Student: The target is the NodB homology domain of the Bacillus cereus peptidoglycan-N-acetylglucosamine deacetylase BC_1974: KVAYLTFDDGPGKYTAELLNTLKQHDAKATFFLIGANVKEFPDLVKRENAEGHYVGMHSMTHNFAKLYKNGEYVNEMKEDQGLIANIIGKSPKLTRPPYGSMPGLNEGLRNKVVEGGFKVWDWTIDSLDWRYNKMPVDAAAAQIAQNVLTNATKPQEVILMHDIHPQSVAAVPAILKGLKEKGYEFE

The starting design is a minibinder of 79 residues: QTLEELMVDAMVDAFEKLDKSTDEGNRFIYDLTAGGRRYRFVIDSERLTPKMAAVEMRLFDENGRLLMDKTDPYYFNNQ

The two are predicted to dock like this:
């Protein structure tokens, strides 16, 4: 069984701490990055790649109307890819759709994704980490870990988290431990 | 227009209204017709921070059967 820990919206304030935690547990993750944050934290993008994590794209704007009504999805992912490639020396192809692919990625946009050589990755488990901003961090981390662990049942799980929140990072040790106990490996 | 295109239009409309609102919660209801079938698309919001709302989006067929239920963070575009 394989679990993919994925972190959207970064890099940010808590990303270095997350990278330390992942290293301590010998775990790899996927980071889907917003272009503005790639520009602001290029050293963290470099570190994510150098420490063996996958670095993918999460658009330039994270704006629903621009991406899906105005059809800018592929253009924004290509711009973001270029920023990342300038830092890590390779052009990743995997994109995470802001707000998920439904309903915004219609057939026309999906055709453009394929023509542009990109891939789309949604998730199988939403940790709901973003909902717990008003709780003490330790209590929030426990609830986030419970959300992930109770829903992990399939041979492959793709877990949505957001490393822009401290509770998300705090939840990672319990998530790693619990998924290993369920027989998951991390890629 | 496809159902997905009508839902995108509804979400754009709801998010534009959310960007202008200071209410703690909102409900938007859209009656959609696609492929000769009727749907109801309900978008509920709950403001969690000055910059973010929880948004629950539910799609119902004409018999009231729930076809989609998802929750996302919406980050306001007004700053």
């Amino acid at each position: 069984k394989v679990a993919y820990l994925t972190f959207d919206d970064g890099p940010g304030k808590y990303t270095a701490e997350l990278l330390n935690t992942l290293k301590q547990h010998d775990a790899k993750a996927t980071f889907f990055l917003i272009g503005a944050n790639v520009k602001e934290f290029p050293d963290l993008v470099k570190r994510e790649n150098a420490e063996g994590h996958y670095v993918g794209m999460h658009s330039m704007t994270h704006n629903f109307a621009k991406l899906y009504k105005n059809g800018e999805y592929v253009n924004e992912m290509k711009e973001d890819q270029g920023l990342i490639a300038n830092i890590i020396g390779k052009s990743p192809k995997l994109t995470r759709p802001p707000y998920g692919s439904m309903p915004g990625l219609n057939e026309g946009l999906r055709n453009k994704v394929v023509e542009g050589g990109f891939k789309v990755w949604d998730w199988t488990i939403d940790s709901l980490d973003w909902r717990y901003n008003k709780m003490p961090v330790d209590a929030a981390a426990a609830q986030i870990a419970q959300n992930v662990l109770t829903n992990a049942t399939k041979p492959q799980e793709v877990i949505l988290m957001h490393d822009i929140h401290p509770q998300s990072v705090a939840a990672v040790p319990a998530i790693l431990k619990g998924l290993k106990e369920k027989g998951y490996e991390f890629e | 227009q496809t159902l997905e295109e009508l839902m995108v239009d509804a979400m754009v409309d709801a998010f534009e209204k959310l960007d202008k609102s200071t209410d703690e919660g909102n409900r938007f209801i859209y009656d959609l017709t696609a492929g000769g079938r009727r749907y109801r698309f309900v978008i509920d919001s709950e403001r969690l921070t000055p910059k973010m709302a929880a948004v629950e989006m539910r799609l119902f067929d004409e018999n009231g059967r729930l076809l989609m239920d998802k929750t996302d963070p919406y980050y306001f575009n007004n700053q």

Where do they meet?

Tutor: The binder's first helix lies against a largely nonpolar patch around target F64 and P103. Its fourth strand runs past target H62, Y99 and W130, and neighboring strands also reach W130 and R131. Every structure and effect here comes from a computer model of the interface, not from measurement.

Student: Each variant builds on the best design so far, the incumbent. What happens with T to S at position 71 and P to T at position 73?

Tutor: Predicted affinity increases, and this becomes the incumbent. Both old residues, on strand 4, rest against target W130. Binder S71 keeps that contact and hydrogen-bonds to target D126 and W130, while the backbone of T73 bonds to target H62 and Y99. Replacing proline frees a backbone NH, which may help, but the pose also shifts and neither edit is tested alone.

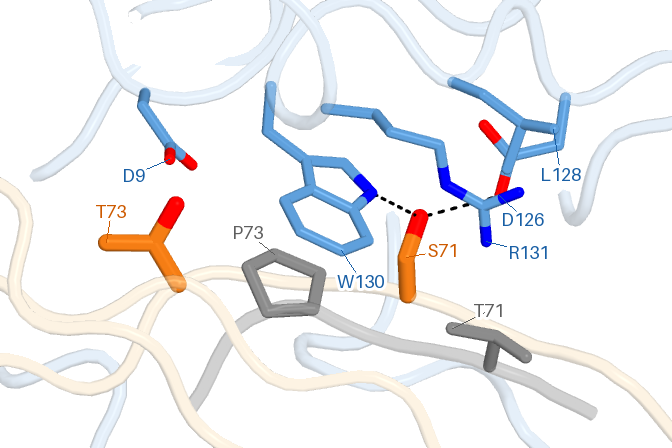
T to S at position 71 and P to T at position 73, with old side chains gray, new ones orange, and target residues including D126 and W130 blue. Only one of the repeated predictions is pictured each time, with dashes for its possible hydrogen bonds; only those that persist from model to model count as bonds in the text.

Student: What about K to T at position 70 with S to T at position 71?

Tutor: The predicted effect is neutral, so the incumbent stays. Binder position 70 loses its hydrogen bond to the backbone of target M102 but still touches W123. Binder T71 bonds to target D126 and W130, suggesting that either small hydroxyl side chain suits this pose.

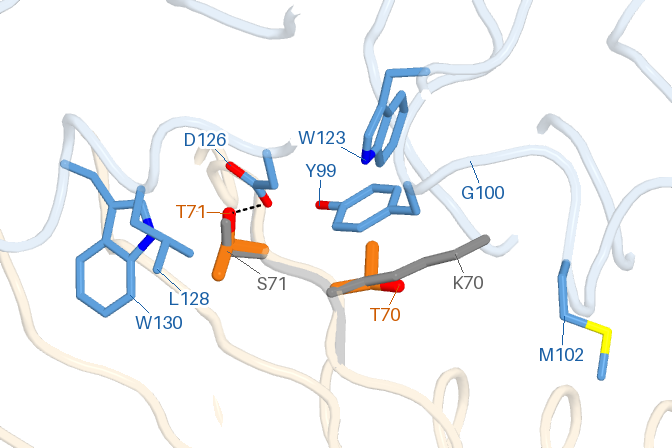
K to T at position 70 and S to T at position 71, near target M102, W123, D126 and W130.

Student: And D to L at position 72?

Tutor: That is predicted to destabilize the complex and is dropped. Binder D72, on strand 4, hydrogen-bonds to target H62 and the backbone of Y99. Leucine touches Y99 but can make neither bond, and the pose shifts. Those bonds apparently outweigh the cost of placing a negative charge near target D9.

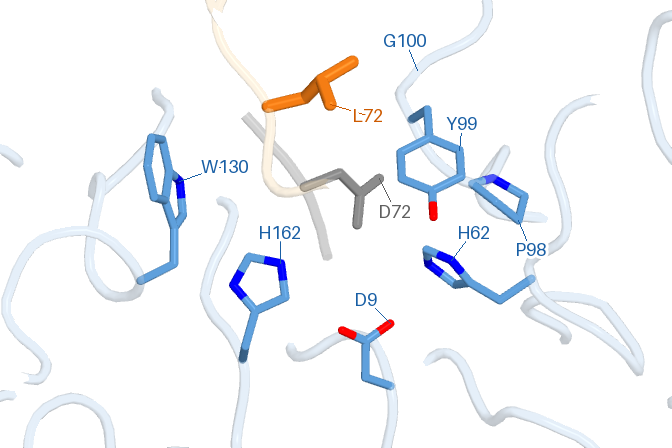
D to L at position 72, among target D9, H62 and Y99.

Student: How about V to M at position 8 and Y to N at position 75?

Tutor: The modelled interface deteriorates, and neither edit is kept. On the helix, binder M8 retains valine's contacts with target F64 and P103 and adds G104. On strand 4, binder Y75 hydrogen-bonds to target D9 and lies against I34 and H62, whereas asparagine only grazes T61 and H62. Losing tyrosine is a plausible cause, though the pairing leaves that open.

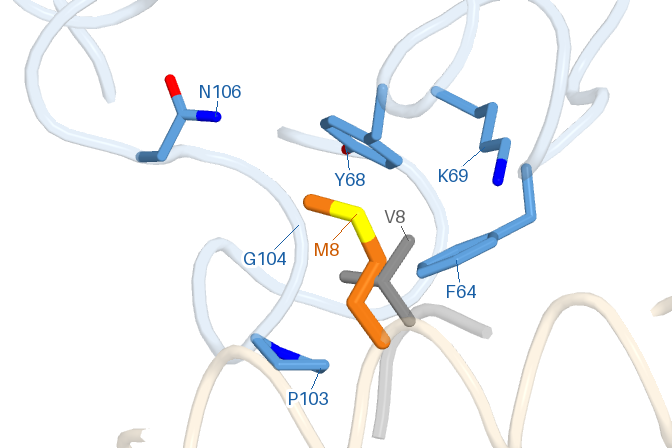
V to M at position 8, beside target F64, P103 and G104.

Student: What follows from E to Q at position 4 and N to D at position 63?

Tutor: Predicted affinity is about the same, so the incumbent stands. Binder Q4 keeps the helix's contact with target M102 and P103 and adds hydrogen bonds to the backbone of P103 and L105, without evident benefit. Binder position 63, in a loop, has no lasting target contact either way.

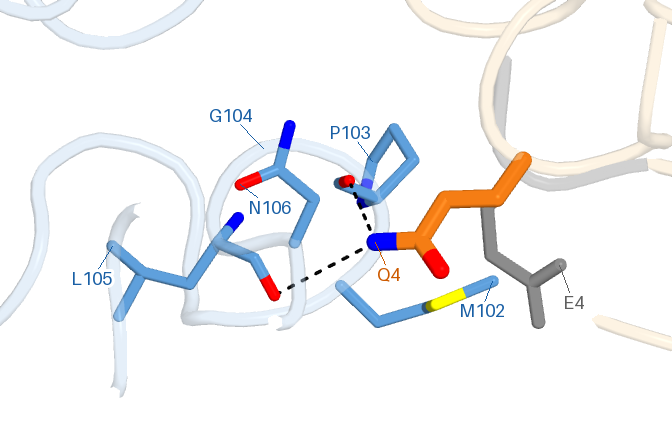
E to Q at position 4, near target M102, P103 and L105.

Student: And V to L at position 12 with A to P at position 54?

Tutor: The modelled interface holds level, and the edits are left behind. Binder L12 meets target F64, A65 and K69 just as valine does. On strand 3, proline takes over alanine's contact with target W130. Similar nonpolar contacts may explain the similar result.

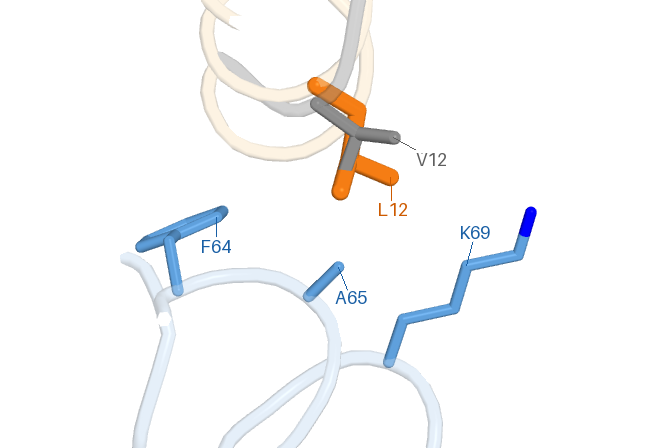
V to L at position 12, beside target F64, A65 and K69.

Student: What about K to R at position 70 and Y to F at position 75?

Tutor: This pair is predicted to diminish binding and is discarded. Arginine preserves lysine's contacts and adds a bond to the backbone of target Y99. Phenylalanine still sits against target I34 and H62, but lacks the hydroxyl that bonds to target D9. That loss is the likelier explanation, although arginine cannot be cleared.

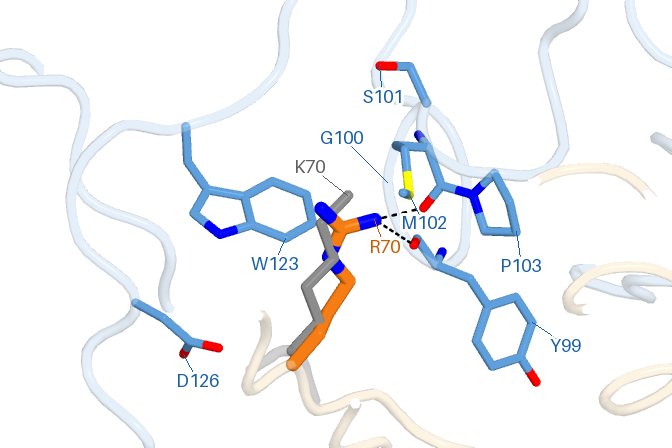
K to R at position 70, near target Y99, M102 and W123.

Student: How does E to I at position 4 fare with V to N at position 8?

Tutor: Predicted binding hardly moves, leaving the incumbent in place. Binder I4 keeps target M102 and P103 and reaches N106. Binder N8 stays against target F64, trading nonpolar contact with P103 for hydrogen bonds to the backbone of P103 and G104. This end of the helix seems to accept either chemistry.

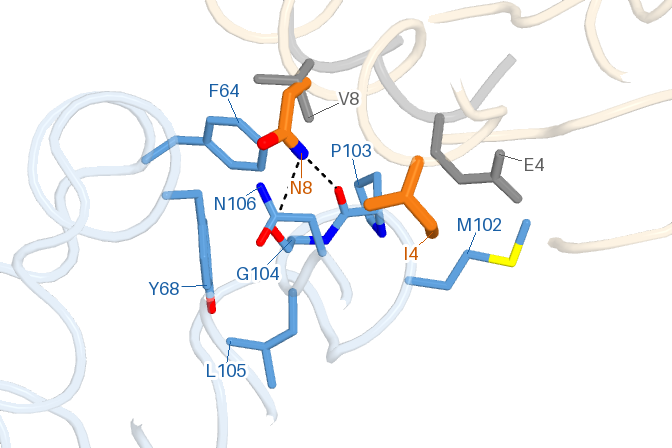
E to I at position 4 and V to N at position 8, near target F64, P103, G104 and N106.

Student: And F to V at position 15 with A to W at position 54?

Tutor: The predicted effect is negligible, and neither is adopted. Valine on the helix loses phenylalanine's contacts with target F64 and Y99, while binder W54 touches target W130 as alanine does. The contacts do not explain why losing the ring brings no net cost.

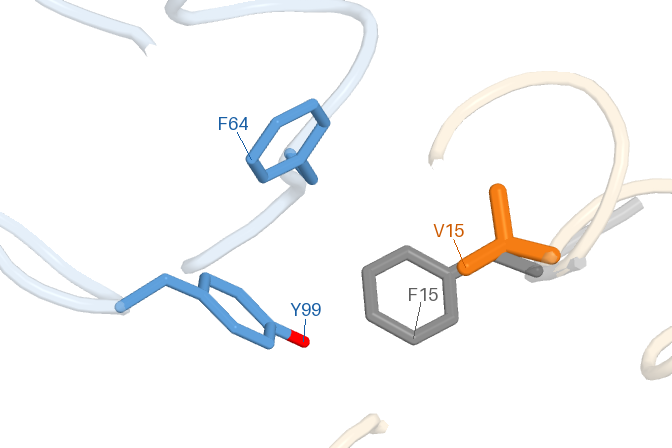
F to V at position 15, with target F64 and Y99.

Student: What about E to V at position 56 and S to F at position 71?

Tutor: Predicted stability is much the same, so the incumbent remains. On strand 3, valine gives up glutamate's salt bridge to target R131 and contact with W130. Binder F71 loses the hydrogen bonds to target D126 and W130 but leans on L128 and R131. That surface, and a new bond from binder T73 to target W130, may compensate.

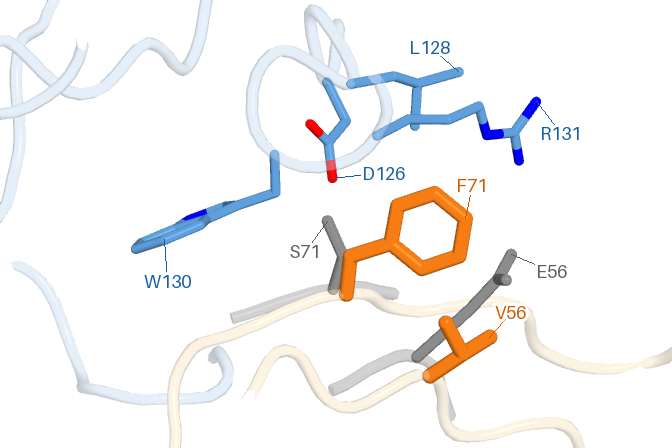
E to V at position 56 and S to F at position 71, among target D126, L128, W130 and R131.

Student: And K to V at position 70 with S to T at position 71?

Tutor: The modelled interface is no better or worse, and the variant is set aside. Valine keeps the contact with target W123 without lysine's bond to M102, and threonine preserves serine's bonds to target D126 and W130. The lysine bond looks dispensable.

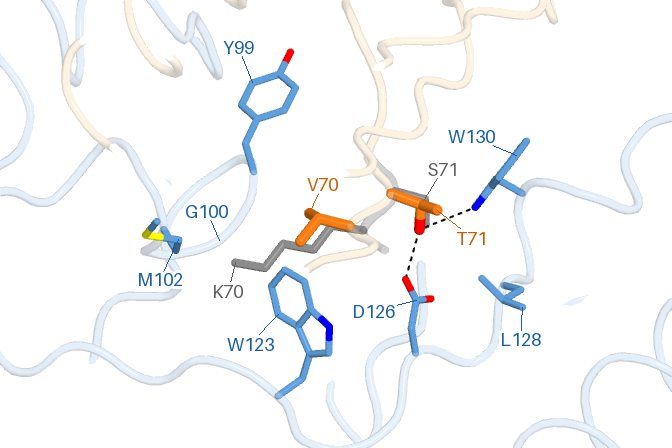
K to V at position 70 and S to T at position 71, near target M102, W123, D126 and W130.

Student: What does N to E at position 77 do?

Tutor: It is predicted to boost binding slightly and joins the incumbent. Asparagine in this binder loop has no persistent target contact in the current pose, while glutamate hydrogen-bonds to target N63. Its longer reach probably helps, although binder Q79 loses a backbone bond to target K66.

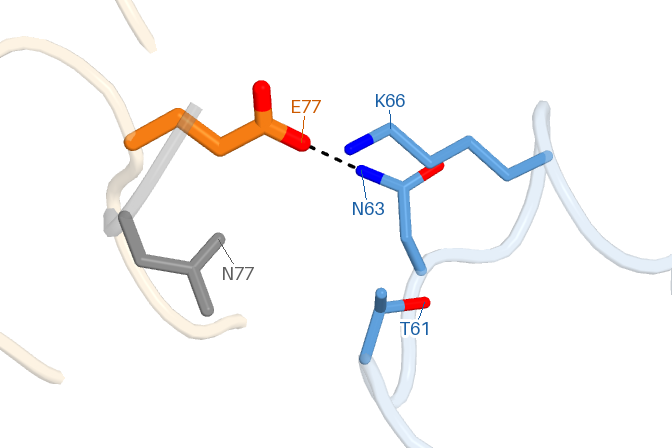
N to E at position 77, near target T61, N63 and K66.

Student: How about D to Y at position 69 and Y to F at position 74?

Tutor: The predicted effect is slightly positive, and both strand 4 edits carry forward. Binder D69 has no regular partner, whereas tyrosine lies against target L128 and hydrogen-bonds to R131. Either ring at binder position 74 merely brushes target Y99. The contacts point toward position 69, but this variant does not isolate it.

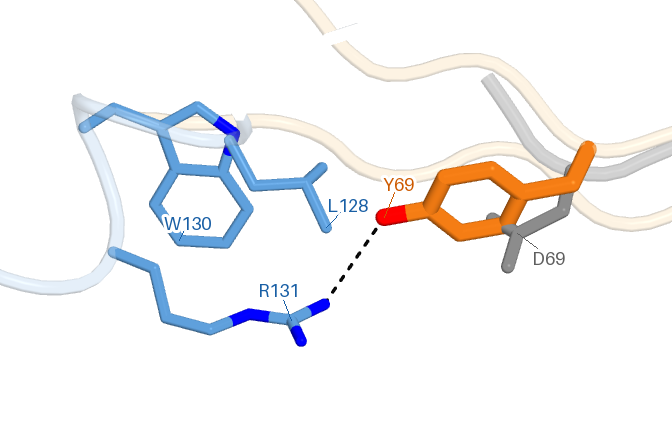
D to Y at position 69, beside target L128, W130 and R131.

Student: And S to T at position 71 with E to N at position 77?

Tutor: Predicted affinity stays level, so the incumbent is retained. Threonine again keeps the bonds to target D126 and W130. Binder E77 now has a salt bridge to target K66 besides its bond to N63, and asparagine loses both. This suggests that glutamate's advantage is small.

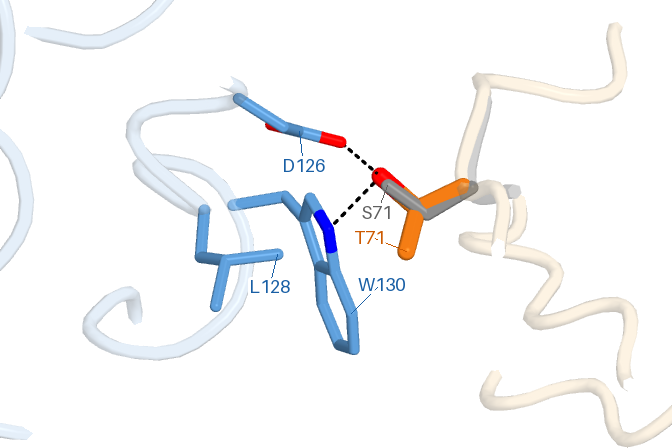
S to T at position 71, beside target D126, L128 and W130.

Student: What about M to I at position 11 and K to I at position 70?

Tutor: There is little change in predicted binding, and neither is kept. On the helix, binder I11 holds target F64 and P103 but loses methionine's reach to Y99. Binder I70 gives up the bond to target M102 and touches Y99, perhaps offsetting that loss.

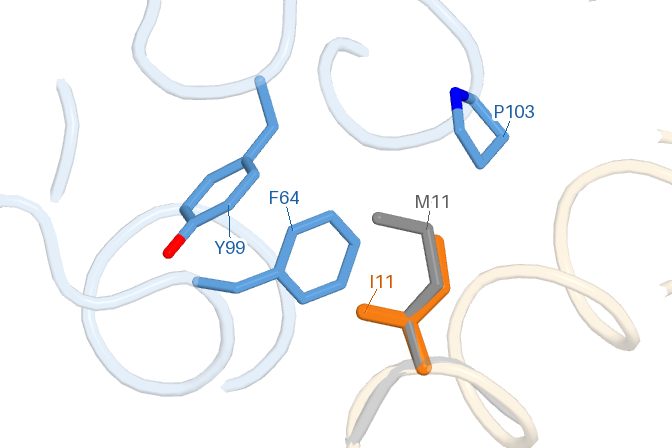
M to I at position 11, among target F64, Y99 and P103.

Student: And F to Y at position 74 with E to N at position 77?

Tutor: The predicted effect is neutral, and the incumbent continues. Either ring only skims target Y99, while asparagine loses glutamate's links to target N63 and K66. Binder N78 gains a bond to the backbone of target T61, so the loop may have alternative ways to settle.

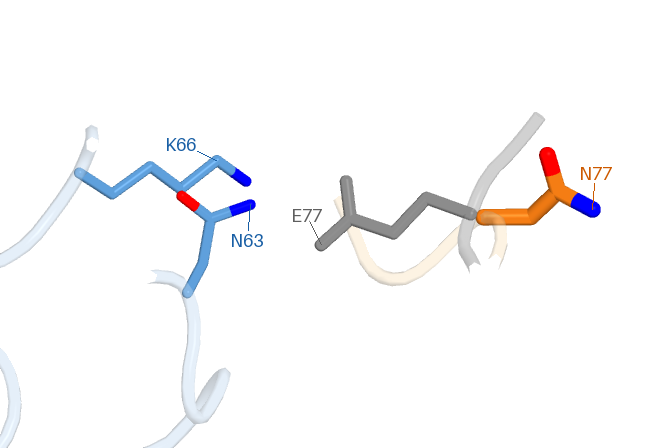
E to N at position 77, with target N63 and K66.

Student: What comes of E to Q at position 4 and K to D at position 70?

Tutor: The complex is predicted to be about as stable, so nothing carries forward. Glutamine again adds bonds to the backbone of target P103 and L105. Aspartate loses lysine's bond to target M102 and makes only glancing contacts. Even a reversed charge appears tolerable at binder position 70, at least in this pairing.

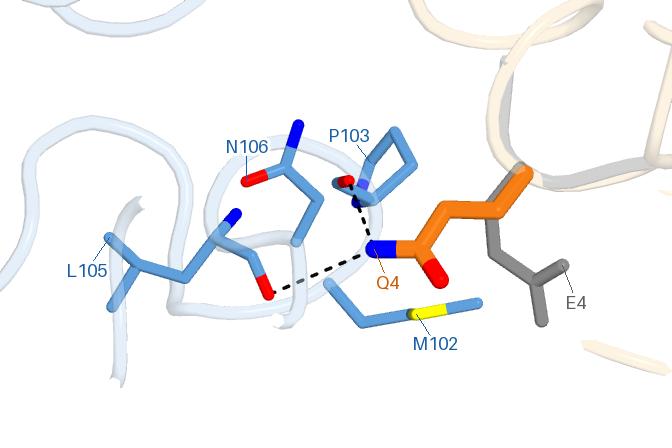
E to Q at position 4, beside target M102, P103 and L105.

Student: And M to I at position 11 with Y to H at position 75?

Tutor: Predicted affinity decreases, and the variant is dropped. Isoleucine again loses target Y99. Histidine keeps target H62 but loses tyrosine's contact with target I34 and bond to target D9. Since the same isoleucine appears in a neutral variant, position 75 is the likelier cause.

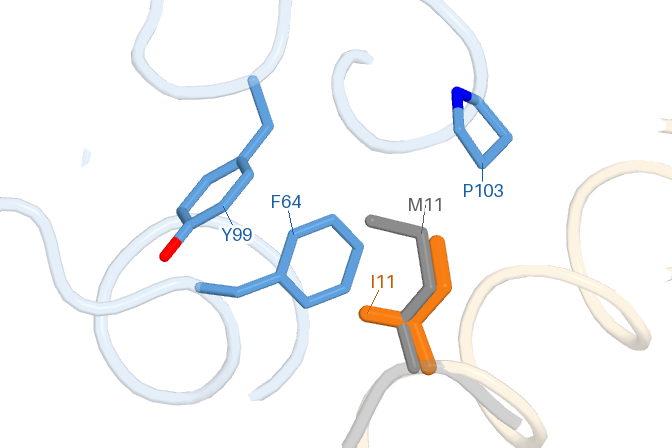
M to I at position 11, near target F64, Y99 and P103.

Student: Which design is best overall?

Tutor: The incumbent, whose modelled interface is confident and improves greatly on the start. It carries D to Y at position 69, T to S at position 71, P to T at position 73, Y to F at position 74 and N to E at position 77.

Its sequence is: QTLEELMVDAMVDAFEKLDKSTDEGNRFIYDLTAGGRRYRFVIDSERLTPKMAAVEMRLFDENGRLLMYKSDTFYFENQ

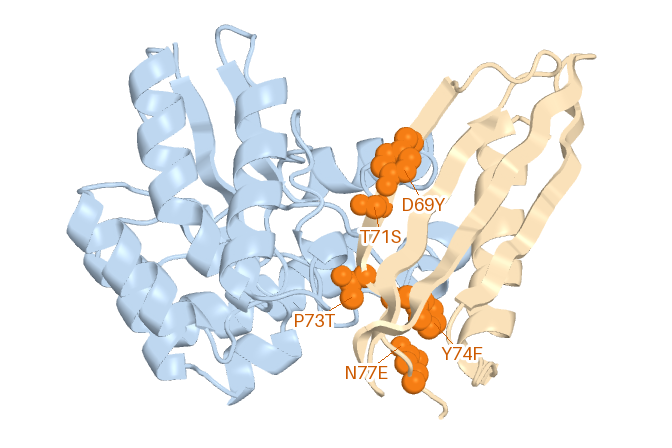
The whole final complex, with the target pale blue, the binder pale orange, and side chains that differ from the start as orange spheres.

Student: So what does this target want from a binder?

Tutor: The predictions favor a fourth strand rich in hydrogen bonds. That means aspartate at binder position 72 for target H62 and Y99, a residue such as threonine at 73 whose backbone can bond to the same pair, and tyrosine at 75 for target D9, I34 and H62. Serine or threonine at binder position 71 suits target D126 and W130, though phenylalanine is tolerated in one pairing. Binder Y69, facing target L128 and R131, and binder E77, facing target N63 and K66, may add a little.

The helix covers target F64 and P103 with mostly nonpolar side chains at binder positions 8, 11, 12 and 15, whose exact identities seem flexible, as do those at 4 and 70. The predictions argue against leucine at 72, probably against proline at 73, and against replacing tyrosine at 75: every variant lacking it is predicted to bind less well, although each also carries another edit.